Tuning a nanobody against an Acidaminococcus head-tail connector protein

The starting design was a 126-residue nanobody, modelled with all three of its complementarity-determining regions (CDRs) against a largely helical surface of a head-tail connector protein from Acidaminococcus. Every structure here was predicted, and every binding outcome was inferred from those structures rather than measured.

Target sequence: MVTLDEVKEYLNIVGGDDDRILNREIVAGYSYLEDAVDDFQEIYDSNESFKTKADAWVLDFWIPDAYDNREGGWAEGSAGMDPRARAMITQLQLYRKE

Starting nanobody: AVQLQASGGGFVQPGGSLRLSCAASGFKFFISGMGWFRQAPGKEREFVSAISFNGDSTYYADSVKGRFTISRDNSKNTVYLQMNSLRAEDTATYYCAREADSYDFGDRRPSAYDVWGQGTQVTVSS

The predicted pose of the binder on its target:
Amino acid sequence: MVTLDEVKEYLNIVGGDDDRILNREIVAGYSYLEDAVDDFQEIYDSNESFKTKADAWVLDFWIPDAYDNREGGWAEGSAGMDPRARAMITQLQLYRKE
Amino acid sequence: AVQLQASGGGFVQPGGSLRLSCAASGFKFFISGMGWFRQAPGKEREFVSAISFNGDSTYYADSVKGRFTISRDNSKNTVYLQMNSLRAEDTATYYCAREADSYDFGDRRPSAYDVWGQGTQVTVSS
Repeated sequence: MVTLDEVKEYLNIVGGDDDRILNREIVAGYSYLEDAVDDFQEIYDSNESFKTKADAWVLDFWIPDAYDNREGGWAEGSAGMDPRARAMITQLQLYRKE
Repeated sequence: AVQLQASGGGFVQPGGSLRLSCAASGFKFFISGMGWFRQAPGKEREFVSAISFNGDSTYYADSVKGRFTISRDNSKNTVYLQMNSLRAEDTATYYCAREADSYDFGDRRPSAYDVWGQGTQVTVSS
């Protein structure tokens, strides 16, 4: 799973003042994927390609967007999601549990 | 039904080791923070340790730092507490619990936890 240290390195953040907020956004990203993708946990635990895509979606798309809009918040189904991020969710939705 | 089942307690001599397990079912363990608390007879339930949903952050009471290690295995829906260098003062019933706010990890207050397991007894005596 995406770690707090990976997020801080990616966003070039120093210190611990935002740790709670960043953890909240990591949890929100995986919760979004679990709600959007059937059998998310089972596939994530057993399929390395799926895990890699899911982690990349959280780190590269979800976290940067959530961080830039952290004061405004997000509504589910917002028209503001990057089309590439949406397309990756569609790819994740094609996976099946073994 | 939401359940937590703690196990692994027992009798051990001072300086010994035990490993507690807490099996979870009926909720999204994958995104939940978890904690261990303990309660000795005649005392209030006290914080022992907590772990974030992905295991990246761990928290310890000062009295157990360096002796206890919390860990989790999300594929088994299980939280662990490895207890080393046990002392008589560690004698208590140990409880695992789920943090109510999955965004606010490492809260030391029992009121911040909304699901509690049955306790497992740890007795440290010569």

Residues were numbered sequentially along each chain, not by an antibody scheme. In CDR1, Lys28 formed a salt bridge with target Asp35, and Phe30 lay against target Met1, Phe40 and Gln41. In CDR2, Phe53 covered a hydrophobic patch, while Asn54 and Asp56 met the target's N-terminal segment. In CDR3, Tyr103, Asp104 and Phe105 lined the target helix between Arg20 and Val27.

The first mutant was Phe53→Trp/Asp56→Leu. Phe53 had rested on target Met1, Ile26 and Val27, and Asp56 had hydrogen-bonded to the backbone of target Leu4. Predicted affinity was reduced, and the starting design was kept. No reliable binding mode emerged, so the bulkier ring and the removal of a hydrogen-bonding group both remained possible causes.

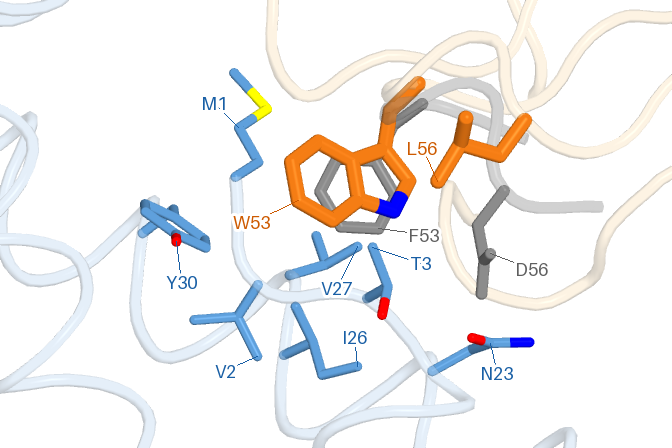
Phe53→Trp/Asp56→Leu, with old side chains gray, new ones orange, and target residues including Met1, Thr3, Ile26 and Val27 blue. Dashes in these pictures mark polar contacts in a single prediction; the text counts only contacts that most of the models share.

In Asn54→Arg/Tyr103→Trp, the original asparagine had touched target Met1 and bonded to the Val2 backbone, while the tyrosine had lain on target Arg24 and Val27. The predicted binding outlook was positive, and this became the best design so far. Arg54 contacted target Met1 and Thr3 and hydrogen-bonded to Asn23, and Trp103 spread across target Arg20, Asn23, Arg24 and Val27. Elsewhere, binder Lys28 and Ile31 gained contacts, while Asp56 lost its hydrogen bond and its proximity to the like-charged target Asp5. The larger side chains probably covered the helix better, though their contributions were not separated here.

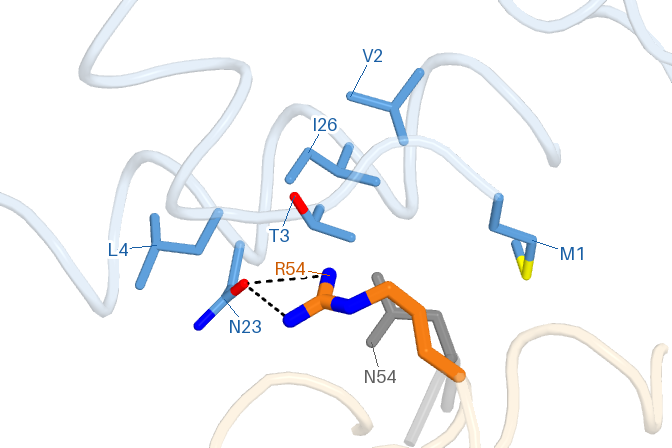
Asn54→Arg beside target Met1, Val2, Thr3 and Asn23.

Arg108→Thr changed a CDR3 residue that had no lasting contact with the target. The mutant was predicted to bind about as well as the best design so far and was not adopted. Threonine made no steady contact either, which presumably explained the indifference.

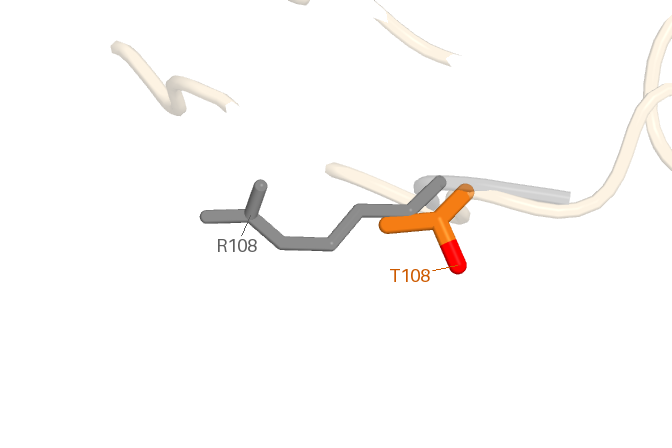
Arg108→Thr, with no target residue near enough to be drawn.

Lys28→Ser replaced a lysine that had hydrogen-bonded to target Ser31, leaned on Glu34 and paired with Asp35. Computed binding was essentially unaffected, and lysine stayed. Ser28 hydrogen-bonded to target Glu34, which may have offset the lost contacts; exposed salt bridges often contribute little because water competes for both charges.

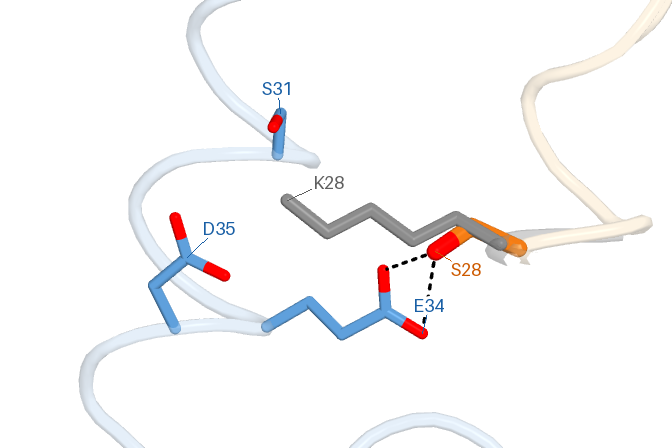
Lys28→Ser beside target Ser31, Glu34 and Asp35.

Phe53→Leu/Asp56→Tyr altered the ring on target Met1, Ile26 and Val27, along with an aspartate that no longer held a steady contact. Predicted affinity fell sharply, and both changes were dropped. The mutant could not be placed with confidence. Leucine may have covered the patch poorly, or tyrosine may have crowded the target's N-terminal segment.

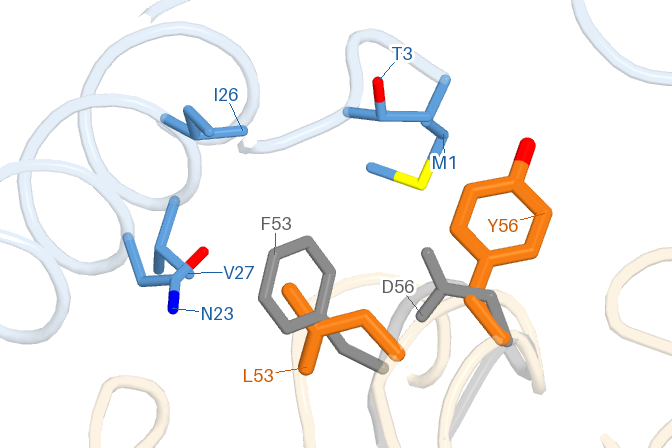
Phe53→Leu/Asp56→Tyr laid onto the earlier pose, near target Met1, Thr3, Ile26 and Val27.

Arg54→Glu/Asp104→Ala replaced the arginine bonded to target Asn23 and the aspartate paired with target Arg20. The modelled outlook was strongly negative, and the mutant was set aside. No dependable pose was found. Alanine cannot form a salt bridge, and glutamate reversed the charge at position 54, so either change could have been costly.

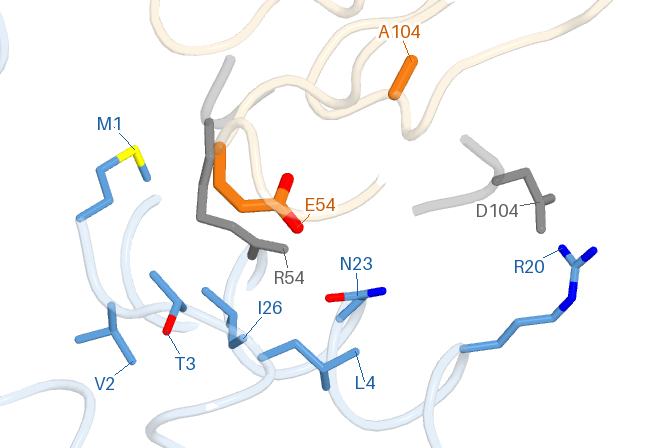
Arg54→Glu/Asp104→Ala near target Met1, Thr3, Arg20 and Asn23.

Lys28→Tyr/Phe30→Lys changed the partner of target Asp35 and a ring by then surrounded by target Met1, Tyr30, Glu34, Phe40 and Gln41. Set against the best design so far, it was a far weaker predicted binder and was discarded. Its placement was uncertain, but putting a charge among partly nonpolar neighbours was one plausible penalty.

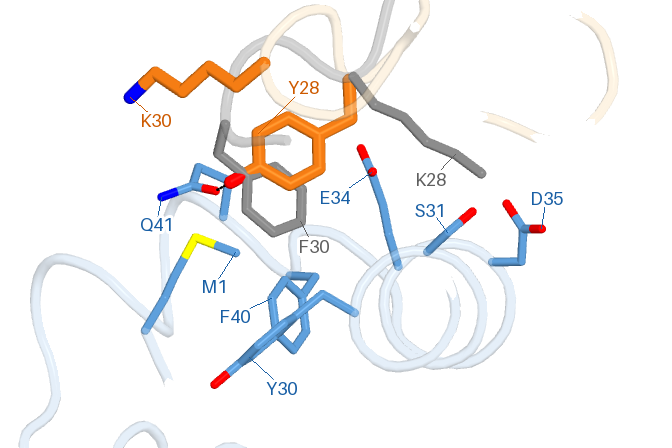
Lys28→Tyr/Phe30→Lys near target Tyr30, Glu34, Asp35 and Phe40.

Phe30→Met changed only that ring, in the same site around target Met1 and Phe40. The result was improved predicted binding, and the change was carried forward. Met30 kept target Met1, Phe40 and Gln41, gave up Tyr30 and Glu34, and reached Tyr44. A flexible nonpolar chain probably followed this surface better than a rigid ring.

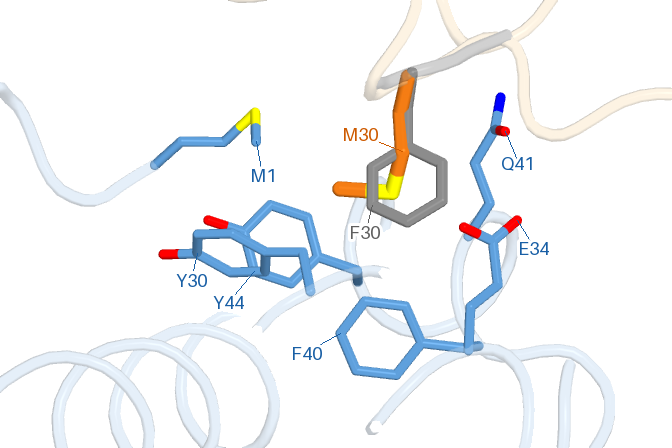
Phe30→Met among target Met1, Phe40, Gln41 and Tyr44.

Met30→Phe/Asp104→His exchanged the methionine touching target Tyr44 and the aspartate paired with target Arg20. Expected affinity was greatly reduced, so neither change was kept. Phe30 resumed its former contacts, His104 held target Arg20 by a hydrogen bond and packing without a salt bridge, and Trp103 lost target Val27. The drop seemed larger than undoing the methionine would explain, suggesting that the charge at position 104 mattered too.

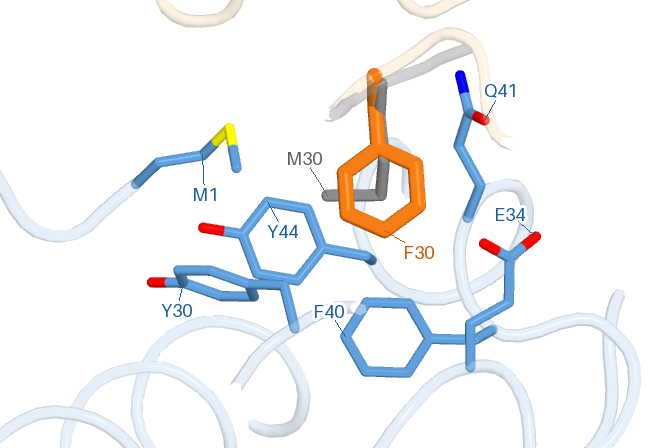
Met30→Phe among target Met1, Tyr30, Phe40 and Tyr44.

Asp101→Leu/Ser102→Gly involved CDR3 residues that had only grazed target Arg20 and Val27, respectively. The computed outlook was very unfavorable, and the pair was rejected. There was no trustworthy pose, and such light contacts did not explain the loss. These residues may have helped shape the loop presenting Trp103 and Asp104.

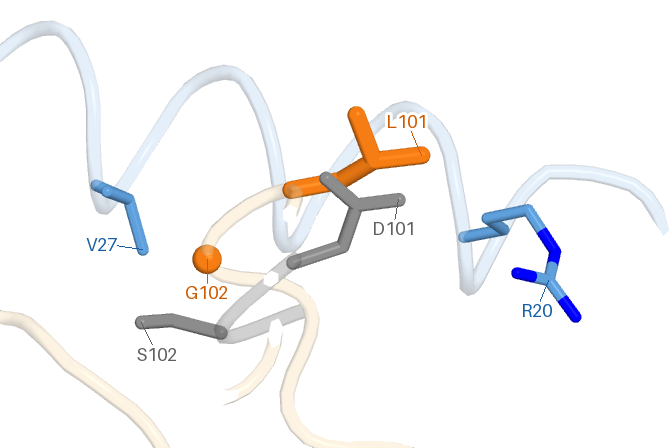
Asp101→Leu/Ser102→Gly near target Arg20 and Val27.

Phe53→Thr/Trp103→Lys replaced two aromatics, one on target Met1, Ile26 and Val27, the other along the helix from Arg20 to Val27. This mutant was predicted to bind much more weakly and went no further. It had no well-defined position on the target, plausibly because so much nonpolar surface had been removed at once.

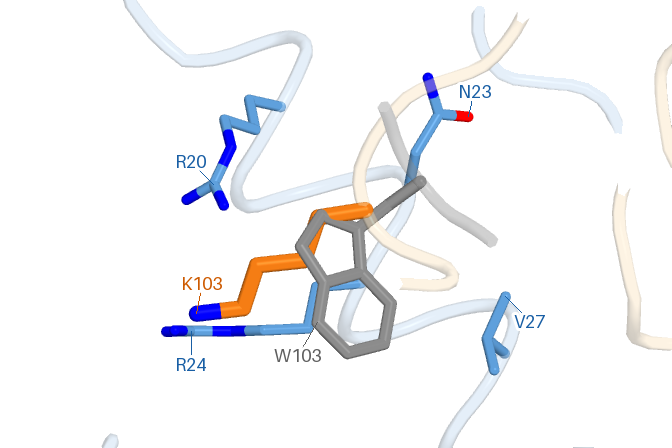
Trp103→Lys laid onto the earlier pose, beside target Arg20, Asn23, Arg24 and Val27.

In Lys28→Asp/Met30→Lys, the old lysine had faced target Glu34 and Asp35, and the methionine had nestled against target Phe40 and Tyr44. Modelled binding was far poorer, and the best design so far stood. Without a reliable pose, the likely explanations were repulsion between Asp28 and the target's acids, a charge in the methionine's nonpolar site, or both.

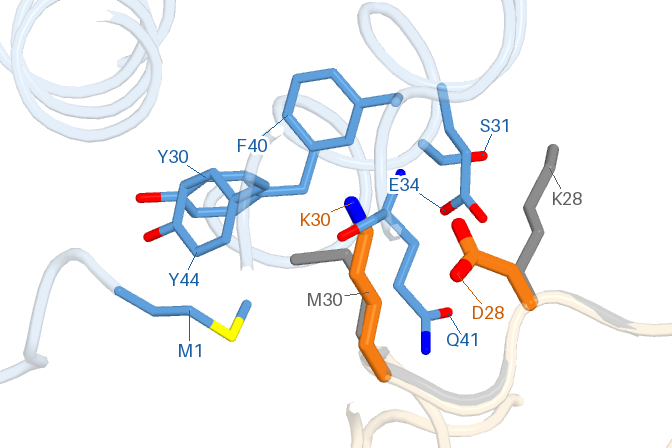
Lys28→Asp/Met30→Lys laid onto the earlier pose, near target Glu34, Phe40 and Tyr44.

Ile31→Glu/Trp103→Glu changed an isoleucine resting on target Val27 and Ser31, and the tryptophan that also covered Val27. Predicted affinity dropped steeply, and the mutant was abandoned. No convincing complex was obtained. Although target Arg20 and Arg24 might have attracted a glutamate, two carboxylates were probably poor substitutes for hydrophobic packing around the valine.

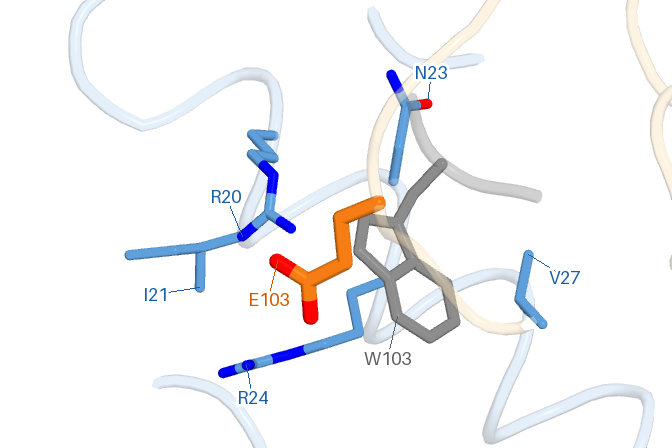
Trp103→Glu laid onto the earlier pose, beside target Arg20, Arg24 and Val27.

Lys28→Tyr/Ser102→Thr replaced the lysine paired with target Asp35 and the serine that brushed target Val27. The predicted outlook was markedly negative, and neither change was retained. The binding mode was unresolved. Since serine had been tolerated at position 28, lost charge seemed a less likely cause than tyrosine's bulk or threonine's branching within CDR3.

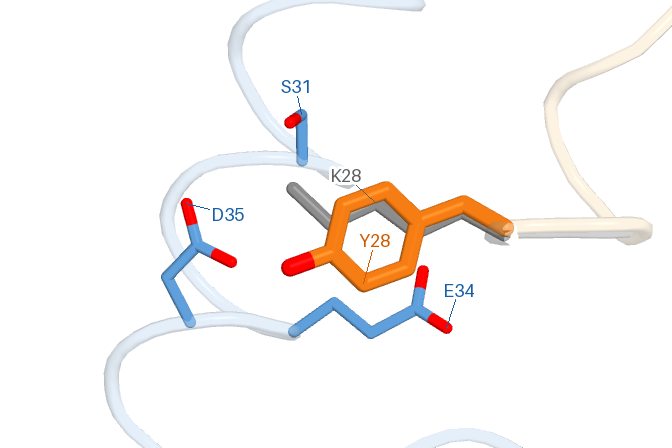
Lys28→Tyr laid onto the earlier pose, beside target Ser31, Glu34 and Asp35.

Phe105→Leu/Arg108→Thr altered a ring lying against target Asn23 and an arginine with no regular target partner. The mutant was a stronger predicted binder and became the best design so far. Leu105 only skimmed Asn23, Thr108 made no steady contact, and binder Phe53 now reached Asn23. Because Arg108→Thr alone had earlier been neutral, leucine was the likelier contributor, perhaps by letting its neighbours settle closer to the helix.

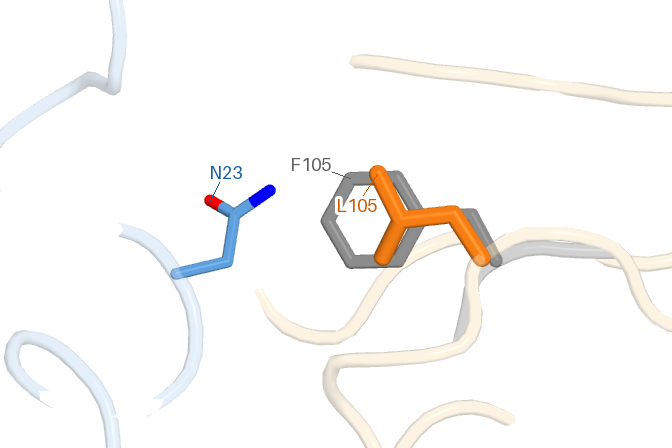
Phe105→Leu beside target Asn23.

Arg54→Tyr replaced the arginine that touched target Met1 and Thr3 and bonded to Asn23. Computed binding was poorer, so arginine remained. Tyr54 kept those interactions and added packing against target Asn23 and Ile26 and a hydrogen bond to the Leu4 backbone, while Phe53 lost target Asn23. The richer contacts did not explain the result; disturbing Phe53 or removing the positive charge may have outweighed them.

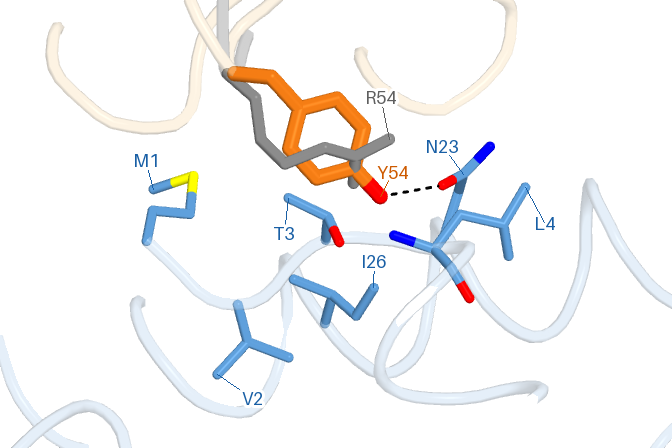
Arg54→Tyr among target Met1, Thr3, Leu4, Asn23 and Ile26.

Phe53→Asn changed the ring that covered target Met1, Asn23, Ile26 and Val27. Expected affinity was severely reduced, and phenylalanine was kept. The mutant had no secure pose. This single change isolated the importance of position 53, where a small polar amide was probably ill suited to a mostly hydrophobic patch.

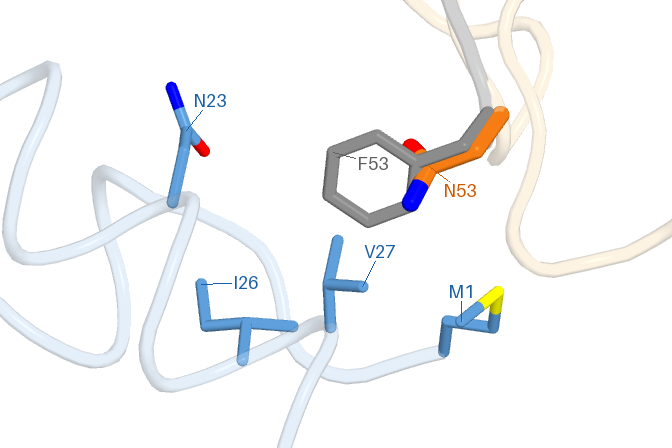
Phe53→Asn laid onto the earlier pose, among target Met1, Asn23, Ile26 and Val27.

Trp103→Tyr restored the starting residue where tryptophan had spanned target Arg20, Asn23, Arg24 and Val27. The modelled outlook was negative, and tryptophan stayed. Tyr103 retained the other partners but lost Val27, suggesting that the larger indole was better able to cover the arginine side chains and the valine together.

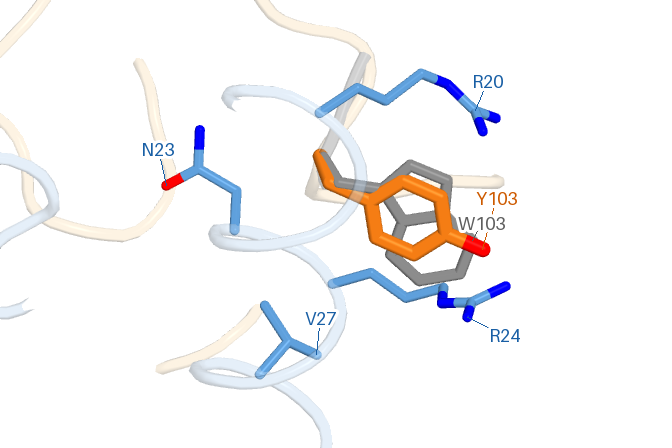
Trp103→Tyr beside target Arg20, Asn23, Arg24 and Val27.

The best design overall carried Phe30→Met/Asn54→Arg/Tyr103→Trp/Phe105→Leu/Arg108→Thr. It was predicted to bind far better than the starting nanobody, although its interface was modelled with only moderate confidence. Alongside the CDR contacts, framework Asn74 and Asn77 hydrogen-bonded to target Gln41.

Final nanobody: AVQLQASGGGFVQPGGSLRLSCAASGFKFMISGMGWFRQAPGKEREFVSAISFRGDSTYYADSVKGRFTISRDNSKNTVYLQMNSLRAEDTATYYCAREADSWDLGDTRPSAYDVWGQGTQVTVSS

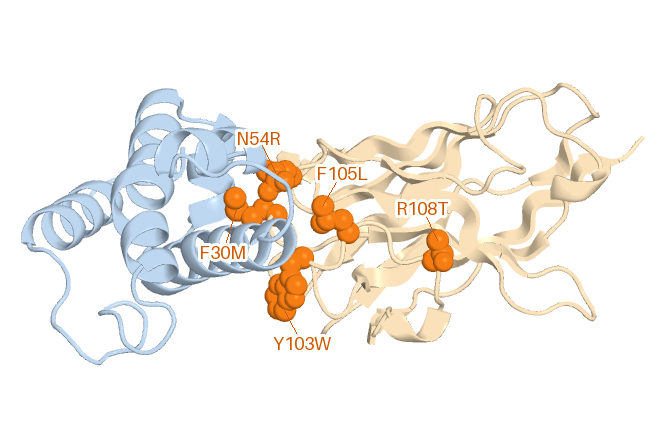
The final complex, with the target pale blue, the nanobody pale orange, and side chains that differ from the start as orange spheres.

Against this target, the predictions favored a hydrophobic centre on Met1, Ile26 and Val27, edged by polar contacts. In the binder, that meant phenylalanine at 53 and tryptophan at 103, with Ile31 alongside, and a flexible methionine at 30 reaching target Phe40 and Tyr44. At the edges, they favored arginine at 54 for target Asn23 and, on evidence from paired changes, aspartate at 104 for target Arg20. Position 28 accepted lysine or serine, 105 appeared to prefer leucine to phenylalanine, and 108 seemed to matter little.

The predictions disfavored every mutant that replaced Phe53. They also argued against charges at 30, 31 or 103, acids at 28 or 54, tyrosine at 28, and changes at 101 and 102, although these were seen only in pairs. Extra contacts alone did not ensure better predicted binding: the favored designs kept the target's nonpolar patch covered while preserving the polar pairings around it.